Engineer: The target is a RecA-superfamily ATPase of the KaiC/GvpD/RAD55 family from Natronorubrum, possibly just one domain of it: MDGEPIDGVSSEASFGQTLAKLKRNGSNILIVGTDASELHTTLCRRLCGGVDAPSRYRLSITDSDSTTQPCTRSSIDAPAHTRTIDVTAATPSTRVAGDTSDQTSLKTLGIESNDAIEELEERADGFEPASLRVCLDCLQRLFEAQPRDDVFQFLHLLTARVDYYNGMGHYHLPLERTDELVRLLEPLFDVLVEIRSRRGTDEHRWQFQDEGTTTEWLAF

The starting design is a 65-residue minibinder: MRRLLREFRSPEEFRREMRELFPEYIDDPKGFYRLAWEYGYRNPEIRRELRELFREYIEFLFERR

Structure prediction before any mutation:
């Protein structure tokens, strides 16, 4: 393993200013890195925000048949205004009761996500910047189970919806930064975050698409 | 600006006219949402229609594929 760790002392102030701007204006953030499920969870916790923010409204899109997913594990102190969509639940209330349809389709997931965000917006009586938080931790499952073009369309709509409200979305894809799928998805996101664990050191690195800049590797 | 904003006689007319624009925004949901925002931020009746309009837009995009 090589990859040069970089002293982040001088760049931490600039990174802090950039991160504060992202929180103020909203952003869509793709988080990548293999063999790092604990780091994904840690970063998800940081991006969802703590209980100190009274105006936080969260949508989690997750796969409930695993307790290791970042969104599922990251929040016990979820804000009172949280909605969760479970992509593996065949059964929101009506689809199981004697009805032999249904697979959750990307159209259905898109509609449910849209409706959940609108319900949160009504409760907020209008979102303040960065008050909408979206976490999606099941991208790999979606790409394994659904046509690639449909997953891309869903992500395009979801990220555009987050942008509409100046919210913050983060999306976990536990693949290598160089993976073809990661490269395909890059245009949908304002920021890519790569995480790694190396020689006992857990690190993350941020790539800001509009500026074309990349931070040094930063310790967790 | 690619499109001048127009006035609509009713919320129902607004939604009908916006649906006619769906094909123009097949690959541009940010543009569509921005246009909808420009109509709705000053008009509460239009803003109330956006929830259903966005649902219809999502359905259109997936059913076309």
């Amino acid at each position: 393993m090589d990859g040069e760790p970089i002293d982040g002392v001088s760049s931490e102030a600039s990174f802090g200013q950039t991160l504060a701007k992202l929180k103020r204006n909203g952003s869509n953030i793709l988080i990548v890195g293999t063999d790092a499920s604990e780091l994904h969870t840690t970063l998800c916790r940081r991006l969802c925000g703590g209980v100190d923010a009274p105006s936080r409204y969260r949508l989690s899109i997750t796969d409930s048949d695993s307790t290791t997913q970042p969104c599922t594990r990251s929040s016990i102190d979820a804000p009172a205004h949280t909605r969760t969509i479970d992509v593996t639940a065949a059964t929101p209330s009506t689809r199981v009761a004697g009805d032999t349809s249904d697979q959750t389709s990307l159209k259905t997931l898109g509609i449910e996500s849209n409706d959940a965000i609108e319900e949160l917006e009504e409760r907020a009586d209008g979102f303040e910047p960065a008050s909408l938080r979206v976490c999606l931790d099941c991208l790999q499952r979606l790409f394994e189970a659904q046509p690639r073009d449909d997953v891309f369309q869903f992500l395009h709509l979801l990220t555009a919806r987050v942008d509409y409200y100046n919210g913050m979305g983060h999306y976990h894809l536990p693949l290598e930064r160089t993976d073809e799928l990661v490269r395909l998805l890059e245009p949908l996101f304002d920021v890519l975050v790569e995480i790694r664990s190396r020689r006992g050191t857990d690190e993350h690195r941020w790539q800001f698409q509009d500026e074309g800049t990349t931070t040094e590797w930063l310790a967790f | 600006m690619r499109r001048l904003l127009r006035e609509f006689r009713s919320p129902e007319e607004f939604r009908r006219e916006m649906r006619e624009l769906f094909p123009e925004y097949i690959d541009d949901p940010k543009g569509f949402y921005r246009l909808a925002w420009e109509y709705g931020y000053r008009n509460p009746e239009i803003r109330r229609e956006l929830r259903e309009l966005f649902r219809e837009y999502i359905e259109f995009l997936f059913e076309r594929r």

Where does it sit?

Analyst: The structures and binding effects here all come from computation, with no experiment behind them. The binder's second and third helices lie against two helical stretches of the target, roughly Leu106 to Glu122 and Asp149 to Tyr164. That surface mixes nonpolar side chains, such as Ile111, Leu157 and Ala160, with many charged ones.

Engineer: Take P29Q. The binder's Pro29, in helix 2, rests against the target's His156 and Ala160.

Analyst: The predicted effect is strongly negative, and the mutant has no reliable placement on the target. A flexible, polar glutamine may be a poor substitute for the compact, rigid ring.

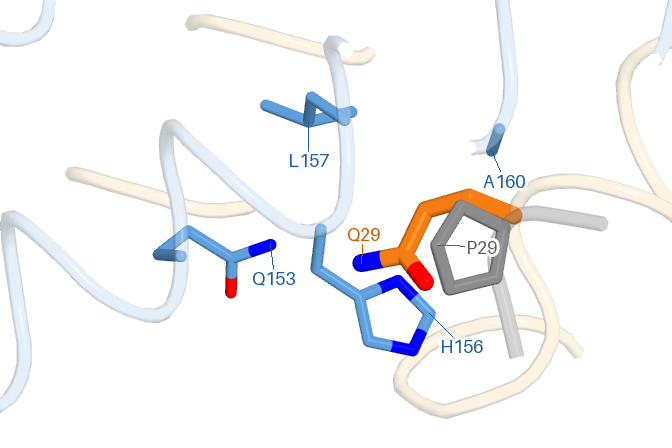
P29Q is shown by target Gln153, His156, Leu157 and Ala160, with the old side chain gray, the new one orange and target residues blue. Each close-up shows one of several predicted models, with close polar atoms joined by dashes; only those that persist from model to model count as bonds in the text.

Engineer: What about P29R with L61F? Besides that proline, this replaces Leu61 in helix 3, which touches the target's Gln153 and Leu157.

Analyst: The pair is predicted to be highly deleterious, again without a dependable binding mode. Losing the proline could be enough, so the phenylalanine can't be judged separately.

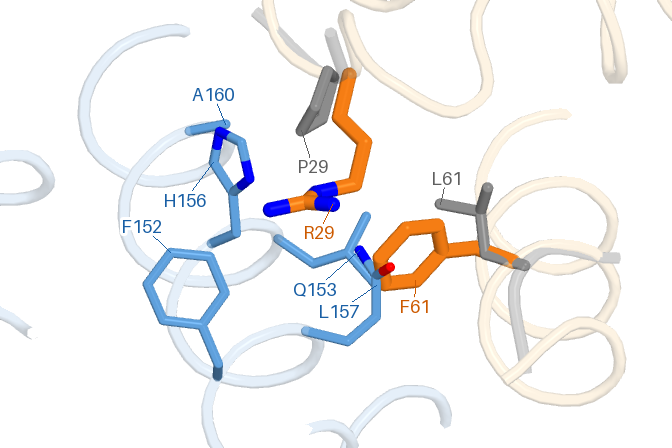
P29R and L61F, laid onto the earlier design's pose, appear with target Phe152, Gln153, His156, Leu157 and Ala160.

Engineer: F62Y? Binder Phe62, late in helix 3, nestles among the target's Leu106, Lys107, Asp150, Gln153, Phe154 and Leu157.

Analyst: That is predicted to be neutral, so the starting design stays. Tyrosine keeps the contacts with Leu106, Lys107 and Leu157 but drops the rest. Preserving the six-membered ring probably makes it acceptable.

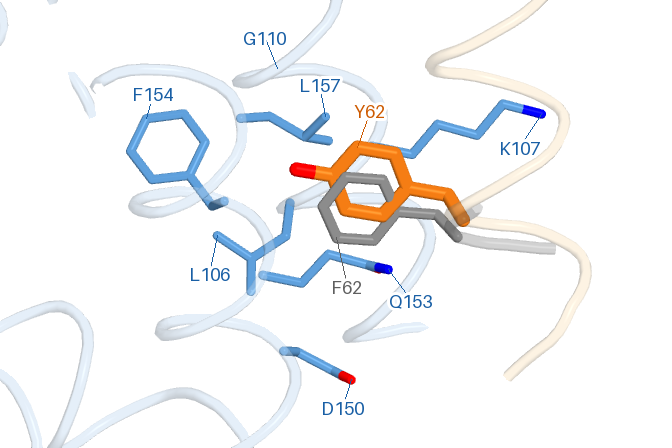
F62Y is drawn among target Leu106, Lys107, Gly110, Asp150, Gln153, Phe154 and Leu157.

Engineer: E59R reverses a charge in helix 3, where Glu59 only grazes the target's Lys107 and Ile111.

Analyst: Its predicted effect is very negative, with no trustworthy pose. Such light contacts don't explain that, though repulsion between arginine and Lys107 might contribute.

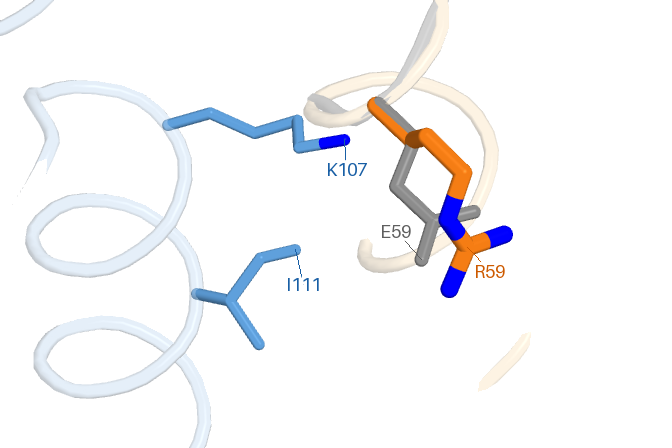
E59R is overlaid on the earlier design's pose beside target Lys107 and Ile111.

Engineer: And F54V with F62W? The binder's Phe54 leans on target Arg161 and Tyr164, while Phe62 occupies the pocket around Leu106 and Phe154.

Analyst: Together they are predicted to be severely deleterious, and the complex becomes uncertain. Valine may leave a gap, or tryptophan may crowd the pocket.

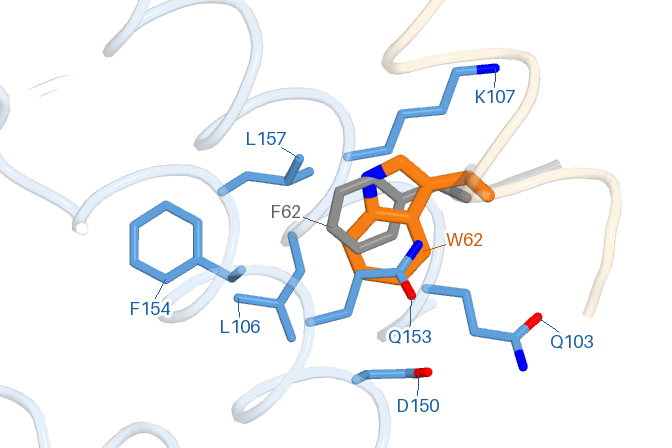
F62W is shown with target Gln103, Leu106, Lys107, Asp150, Gln153, Phe154 and Leu157.

Engineer: Y33F removes a hydroxyl from helix 2, where Tyr33 meets the target's Ala160, Arg161 and Tyr164.

Analyst: The predicted effect is positive, making this the best design so far. Phe33 keeps those neighbours and reaches Leu157 too. Binder Arg51 adds salt bridges to target Glu118 and Glu121, though some helix 3 packing is lost. The patch plausibly prefers a wholly nonpolar side chain.

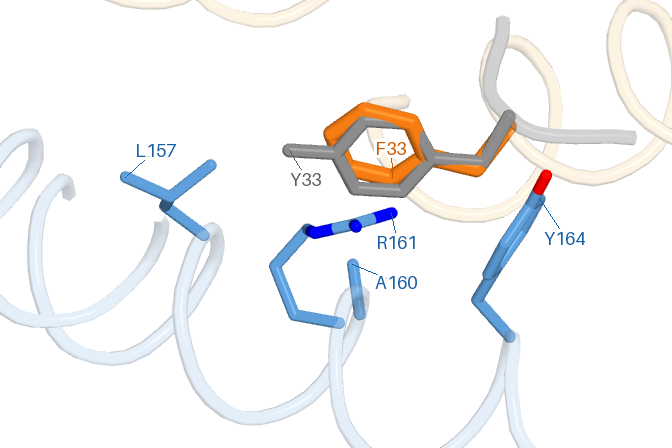
Y33F sits beside target Leu157, Ala160, Arg161 and Tyr164.

Engineer: Building on that, what about R47N with E59Y? Binder Arg47 has no lasting contact with the target, and Glu59 brushes Lys107 and Ile111.

Analyst: A large negative effect is predicted. Asn47 stays unengaged, Tyr59 settles against Ile111, and binder Leu61 leaves target Gln153. These small shifts hardly account for it, but this mutant, like E59R, removes an acid near Lys107.

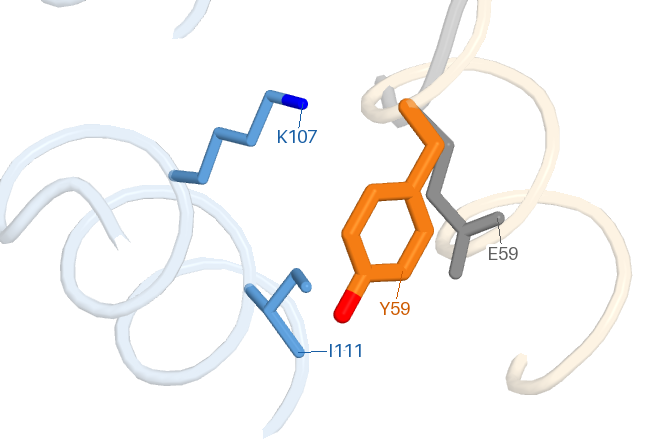
E59Y is drawn next to target Lys107 and Ile111.

Engineer: F62G? In the best design so far, Phe62 contacts the target's Leu106, Lys107, Gln153 and Phe154.

Analyst: Glycine is predicted to be strongly deleterious, leaving no convincing pose. It presumably empties the pocket and may loosen the helix as well.

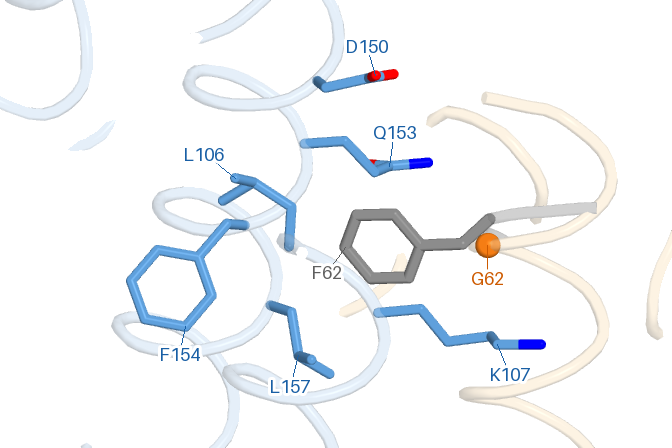
F62G is superimposed on the earlier design's pose with target Leu106, Lys107, Asp150, Gln153, Phe154 and Leu157.

Engineer: Consider K30T with F62L. Phe62 has those same neighbours, while binder Lys30 touches target Thr159 and Ala160 and hydrogen-bonds to the backbone of Leu188.

Analyst: Here the predicted effect is sharply negative, and the binder's position is unresolved. Leucine may not fill the space as a flat ring does, but the threonine could also be responsible.

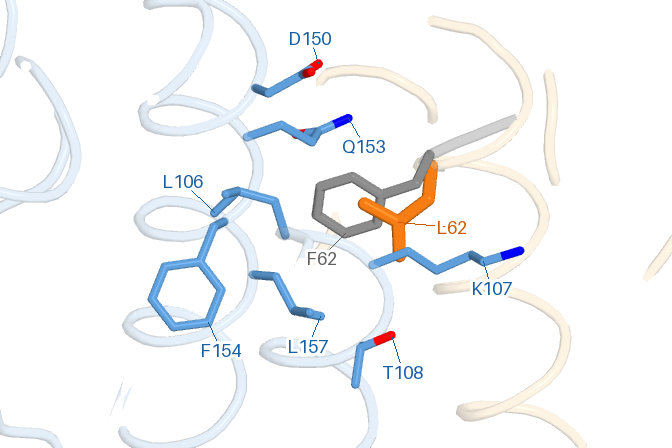
F62L, placed on the earlier design's pose, appears with target Leu106, Lys107, Thr108, Asp150, Gln153, Phe154 and Leu157.

Engineer: P29A puts a small residue where the proline meets target His156 and Ala160.

Analyst: It is predicted to be very deleterious. Ala29 touches His156 and hydrogen-bonds to it through its own backbone, but loses Ala160. Binder Arg51 also gives up its bridges to Glu118 and Glu121. With both smaller and larger replacements faring badly, proline's particular shape or rigidity seems to matter.

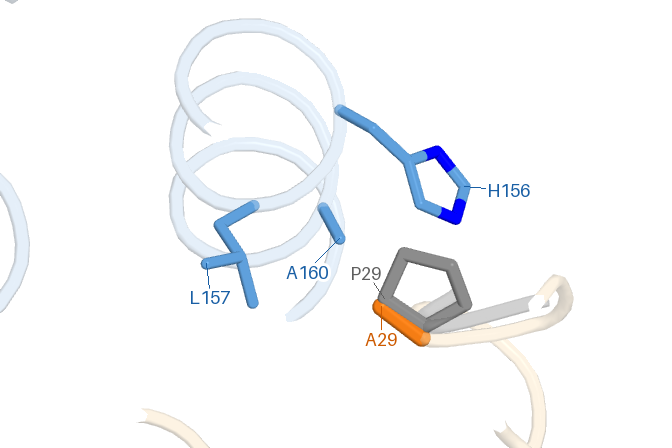
P29A is shown against target His156, Leu157 and Ala160.

Engineer: How about W37K with E63D? Binder Trp37 lies on target Tyr164, and Glu63 makes only glancing contact with Lys107.

Analyst: The pair is predicted to be beneficial and joins Y33F in the best design so far. Lys37 still lies on Tyr164 and now hydrogen-bonds to its backbone. Asp63 forms a salt bridge with Lys107, and binder Arg65 gains one with target Asp150. Better polar pairing at the edges is a likely reason, though neither edit can be credited alone.

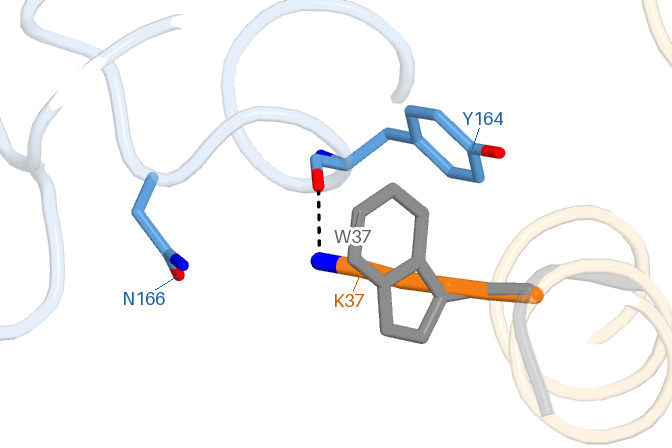
W37K appears with target Tyr164 and Asn166.

Engineer: K30R with L61M? At this stage binder Lys30 touches target Ala160 and Asp163, and Leu61 touches Gln153.

Analyst: The predicted effect is neutral, so neither is kept. Arg30 adds a hydrogen bond to the backbone of target Leu188, and Met61 adds one from its own backbone to Gln153 while reaching Leu157. Those gains may be offset as binder Pro29 loses Ala160 and Phe33 loses Leu157.

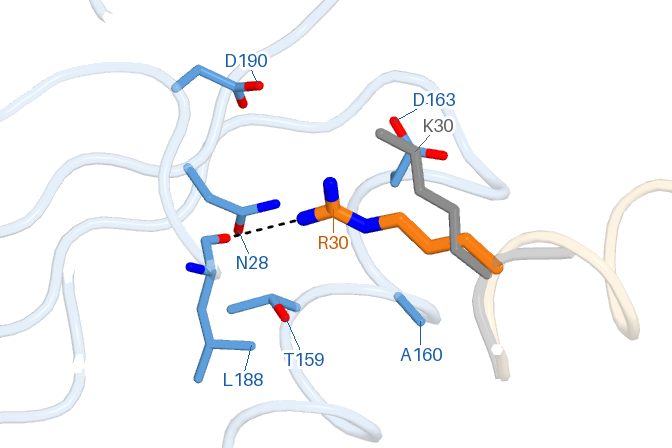
K30R is drawn with target Asn28, Thr159, Ala160, Asp163, Leu188 and Asp190.

Engineer: Then I58Y with F62I. Binder Ile58 sits between target Ile111, Asn114 and Leu157, a helical turn from Phe62 in its pocket.

Analyst: That combination is predicted to be heavily deleterious. Tyr58 touches Gly110 and Leu157 but not Ile111 or Asn114, and Ile62 retains only Lys107. Both residues remain largely nonpolar, which suggests that shape counts here too.

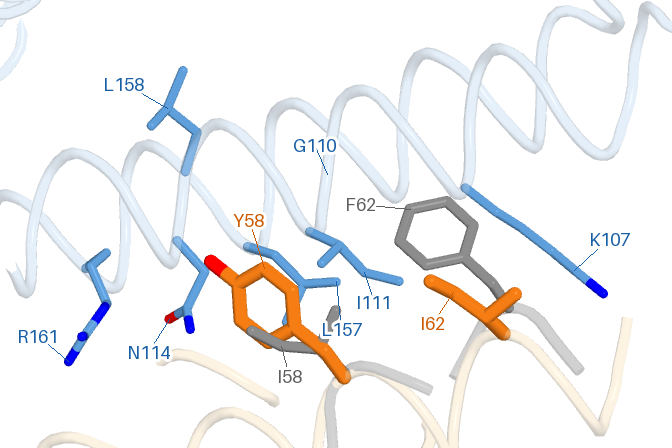
I58Y and F62I are shown among target Lys107, Gly110, Ile111, Asn114, Leu157, Leu158 and Arg161.

Engineer: K30Q removes the binder's positive charge beside target Ala160 and Asp163.

Analyst: Glutamine is predicted to be neutral and isn't carried forward. It leaves Ala160 but hydrogen-bonds to Asp163, so an uncharged polar partner apparently suffices.

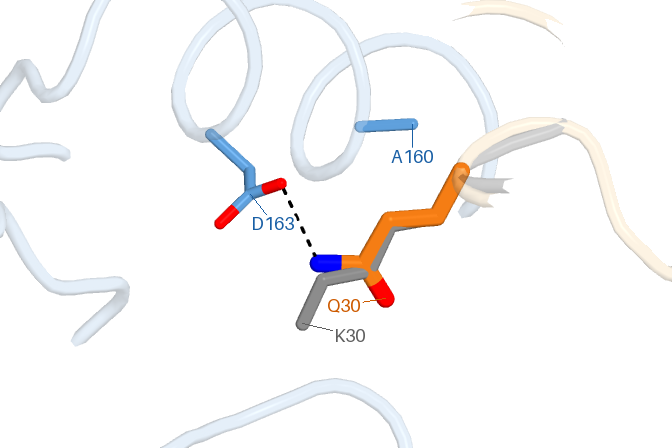
K30Q lies near target Ala160 and Asp163.

Engineer: F54Y with R55P? Binder Phe54 rests on target Arg161 and Tyr164, while Arg55 touches Ile111 and forms a salt bridge with Asp115.

Analyst: The predicted effect is strongly negative, with no credible docking arrangement. A proline in mid-helix probably disrupts helix 3, although the tyrosine can't be cleared.

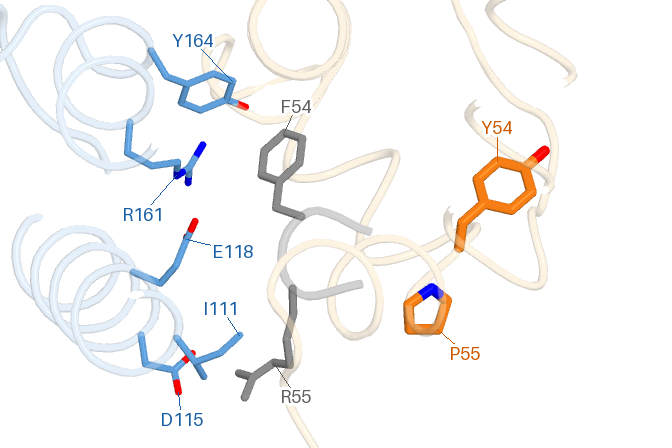
F54Y and R55P are laid onto the earlier design's pose with target Ile111, Asp115, Glu118, Arg161 and Tyr164.

Engineer: What of L50H with L61K? Binder Leu50 scarcely reaches target Tyr164, and Leu61 lies against Gln153.

Analyst: They are predicted to be deleterious. His50 hydrogen-bonds to Tyr164, and Lys61 does so to Gln153 while touching Leu157. However, binder Phe33 loses Leu157 and Arg51 loses its bridge to Glu121. The new bonds may not repay the cost of putting polar groups where leucines were.

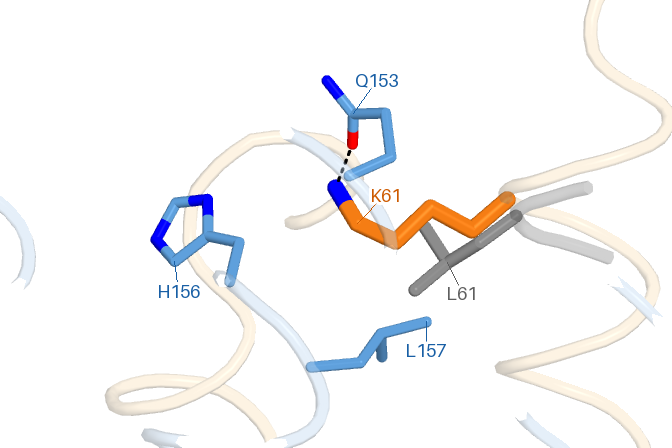
L61K is shown beside target Gln153, His156 and Leu157.

Engineer: F33L with R55V? Binder Phe33 covers target Leu157, Ala160, Arg161 and Tyr164, and Arg55 engages Ile111 and Asp115.

Analyst: A neutral effect is predicted, leaving the best design so far in place. Leu33 keeps all but Leu157, and Val55 holds Ile111 without the salt bridge. Neither an aromatic ring at 33 nor that bridge appears essential.

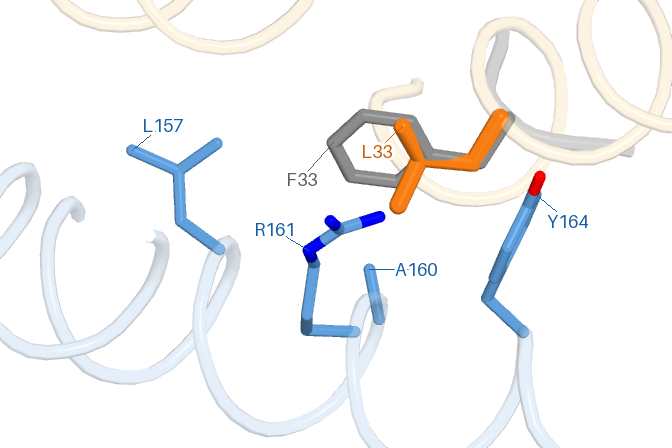
F33L is drawn against target Leu157, Ala160, Arg161 and Tyr164.

Engineer: And F33D with R55M, replacing the same residues with the same contacts?

Analyst: The predicted effect is negative. Asp33 forms a salt bridge with target Arg161 and still touches Ala160 and Tyr164, while Met55 meets Ile111 and Asn114. Binder Pro29 loses Ala160, and Ile58 loses Ile111. Since valine is tolerated at 55, a charge on the nonpolar patch at 33 is the likelier cause, though it isn't isolated.

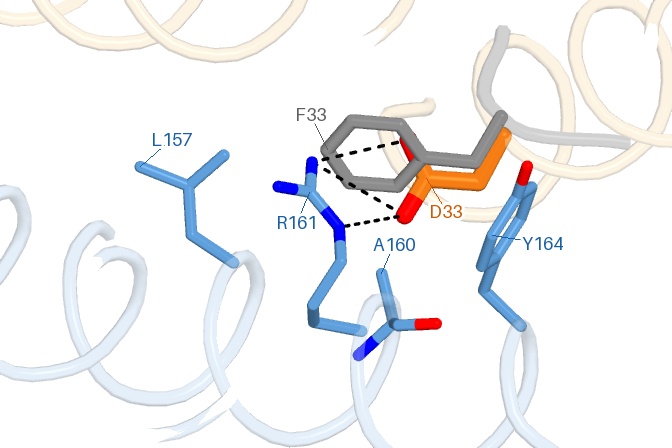
F33D appears with target Leu157, Ala160, Arg161 and Tyr164.

Engineer: Which design comes out best overall?

Analyst: The one carrying Y33F, W37K and E63D. Its predicted binding is far better than the starting design's, and its interface is modelled with confidence. Its sequence is: MRRLLREFRSPEEFRREMRELFPEYIDDPKGFFRLAKEYGYRNPEIRRELRELFREYIEFLFDRR

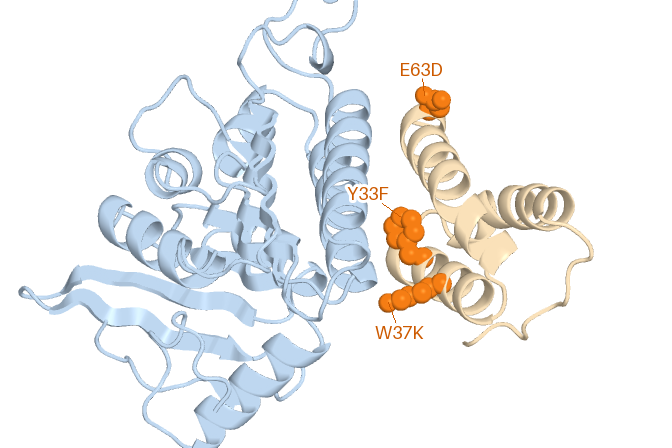
The whole final complex has the target in pale blue, the binder in pale orange and the side chains that differ from the start as orange spheres.

Engineer: So what does this target want from a binder?

Analyst: The predictions favor a closely fitted nonpolar centre. That means proline at binder position 29 against target His156 and Ala160, phenylalanine or perhaps leucine at 33, and phenylalanine or tyrosine at 62 by Leu106 and Lys107. Phe54 on Arg161 and Tyr164, and Ile58 between Ile111 and Leu157, also look worth keeping, though they change only in paired edits.

Around that centre, they favor complementary polar groups: binder Lys37 at Tyr164, Arg51 toward Glu118, Glu121 and Glu122, Arg65 toward Asp150, and acids at 59 and 63 near Lys107. Position 30 accepts lysine, arginine or glutamine, and 55 can manage without its charge.

They disfavor replacing Pro29 or emptying the pocket at 62 and, less certainly, a charge at 33, polar residues at 50 and 61, or a proline within helix 3. An extra hydrogen bond or salt bridge is no guarantee of better predicted binding, especially when packing is lost along the way.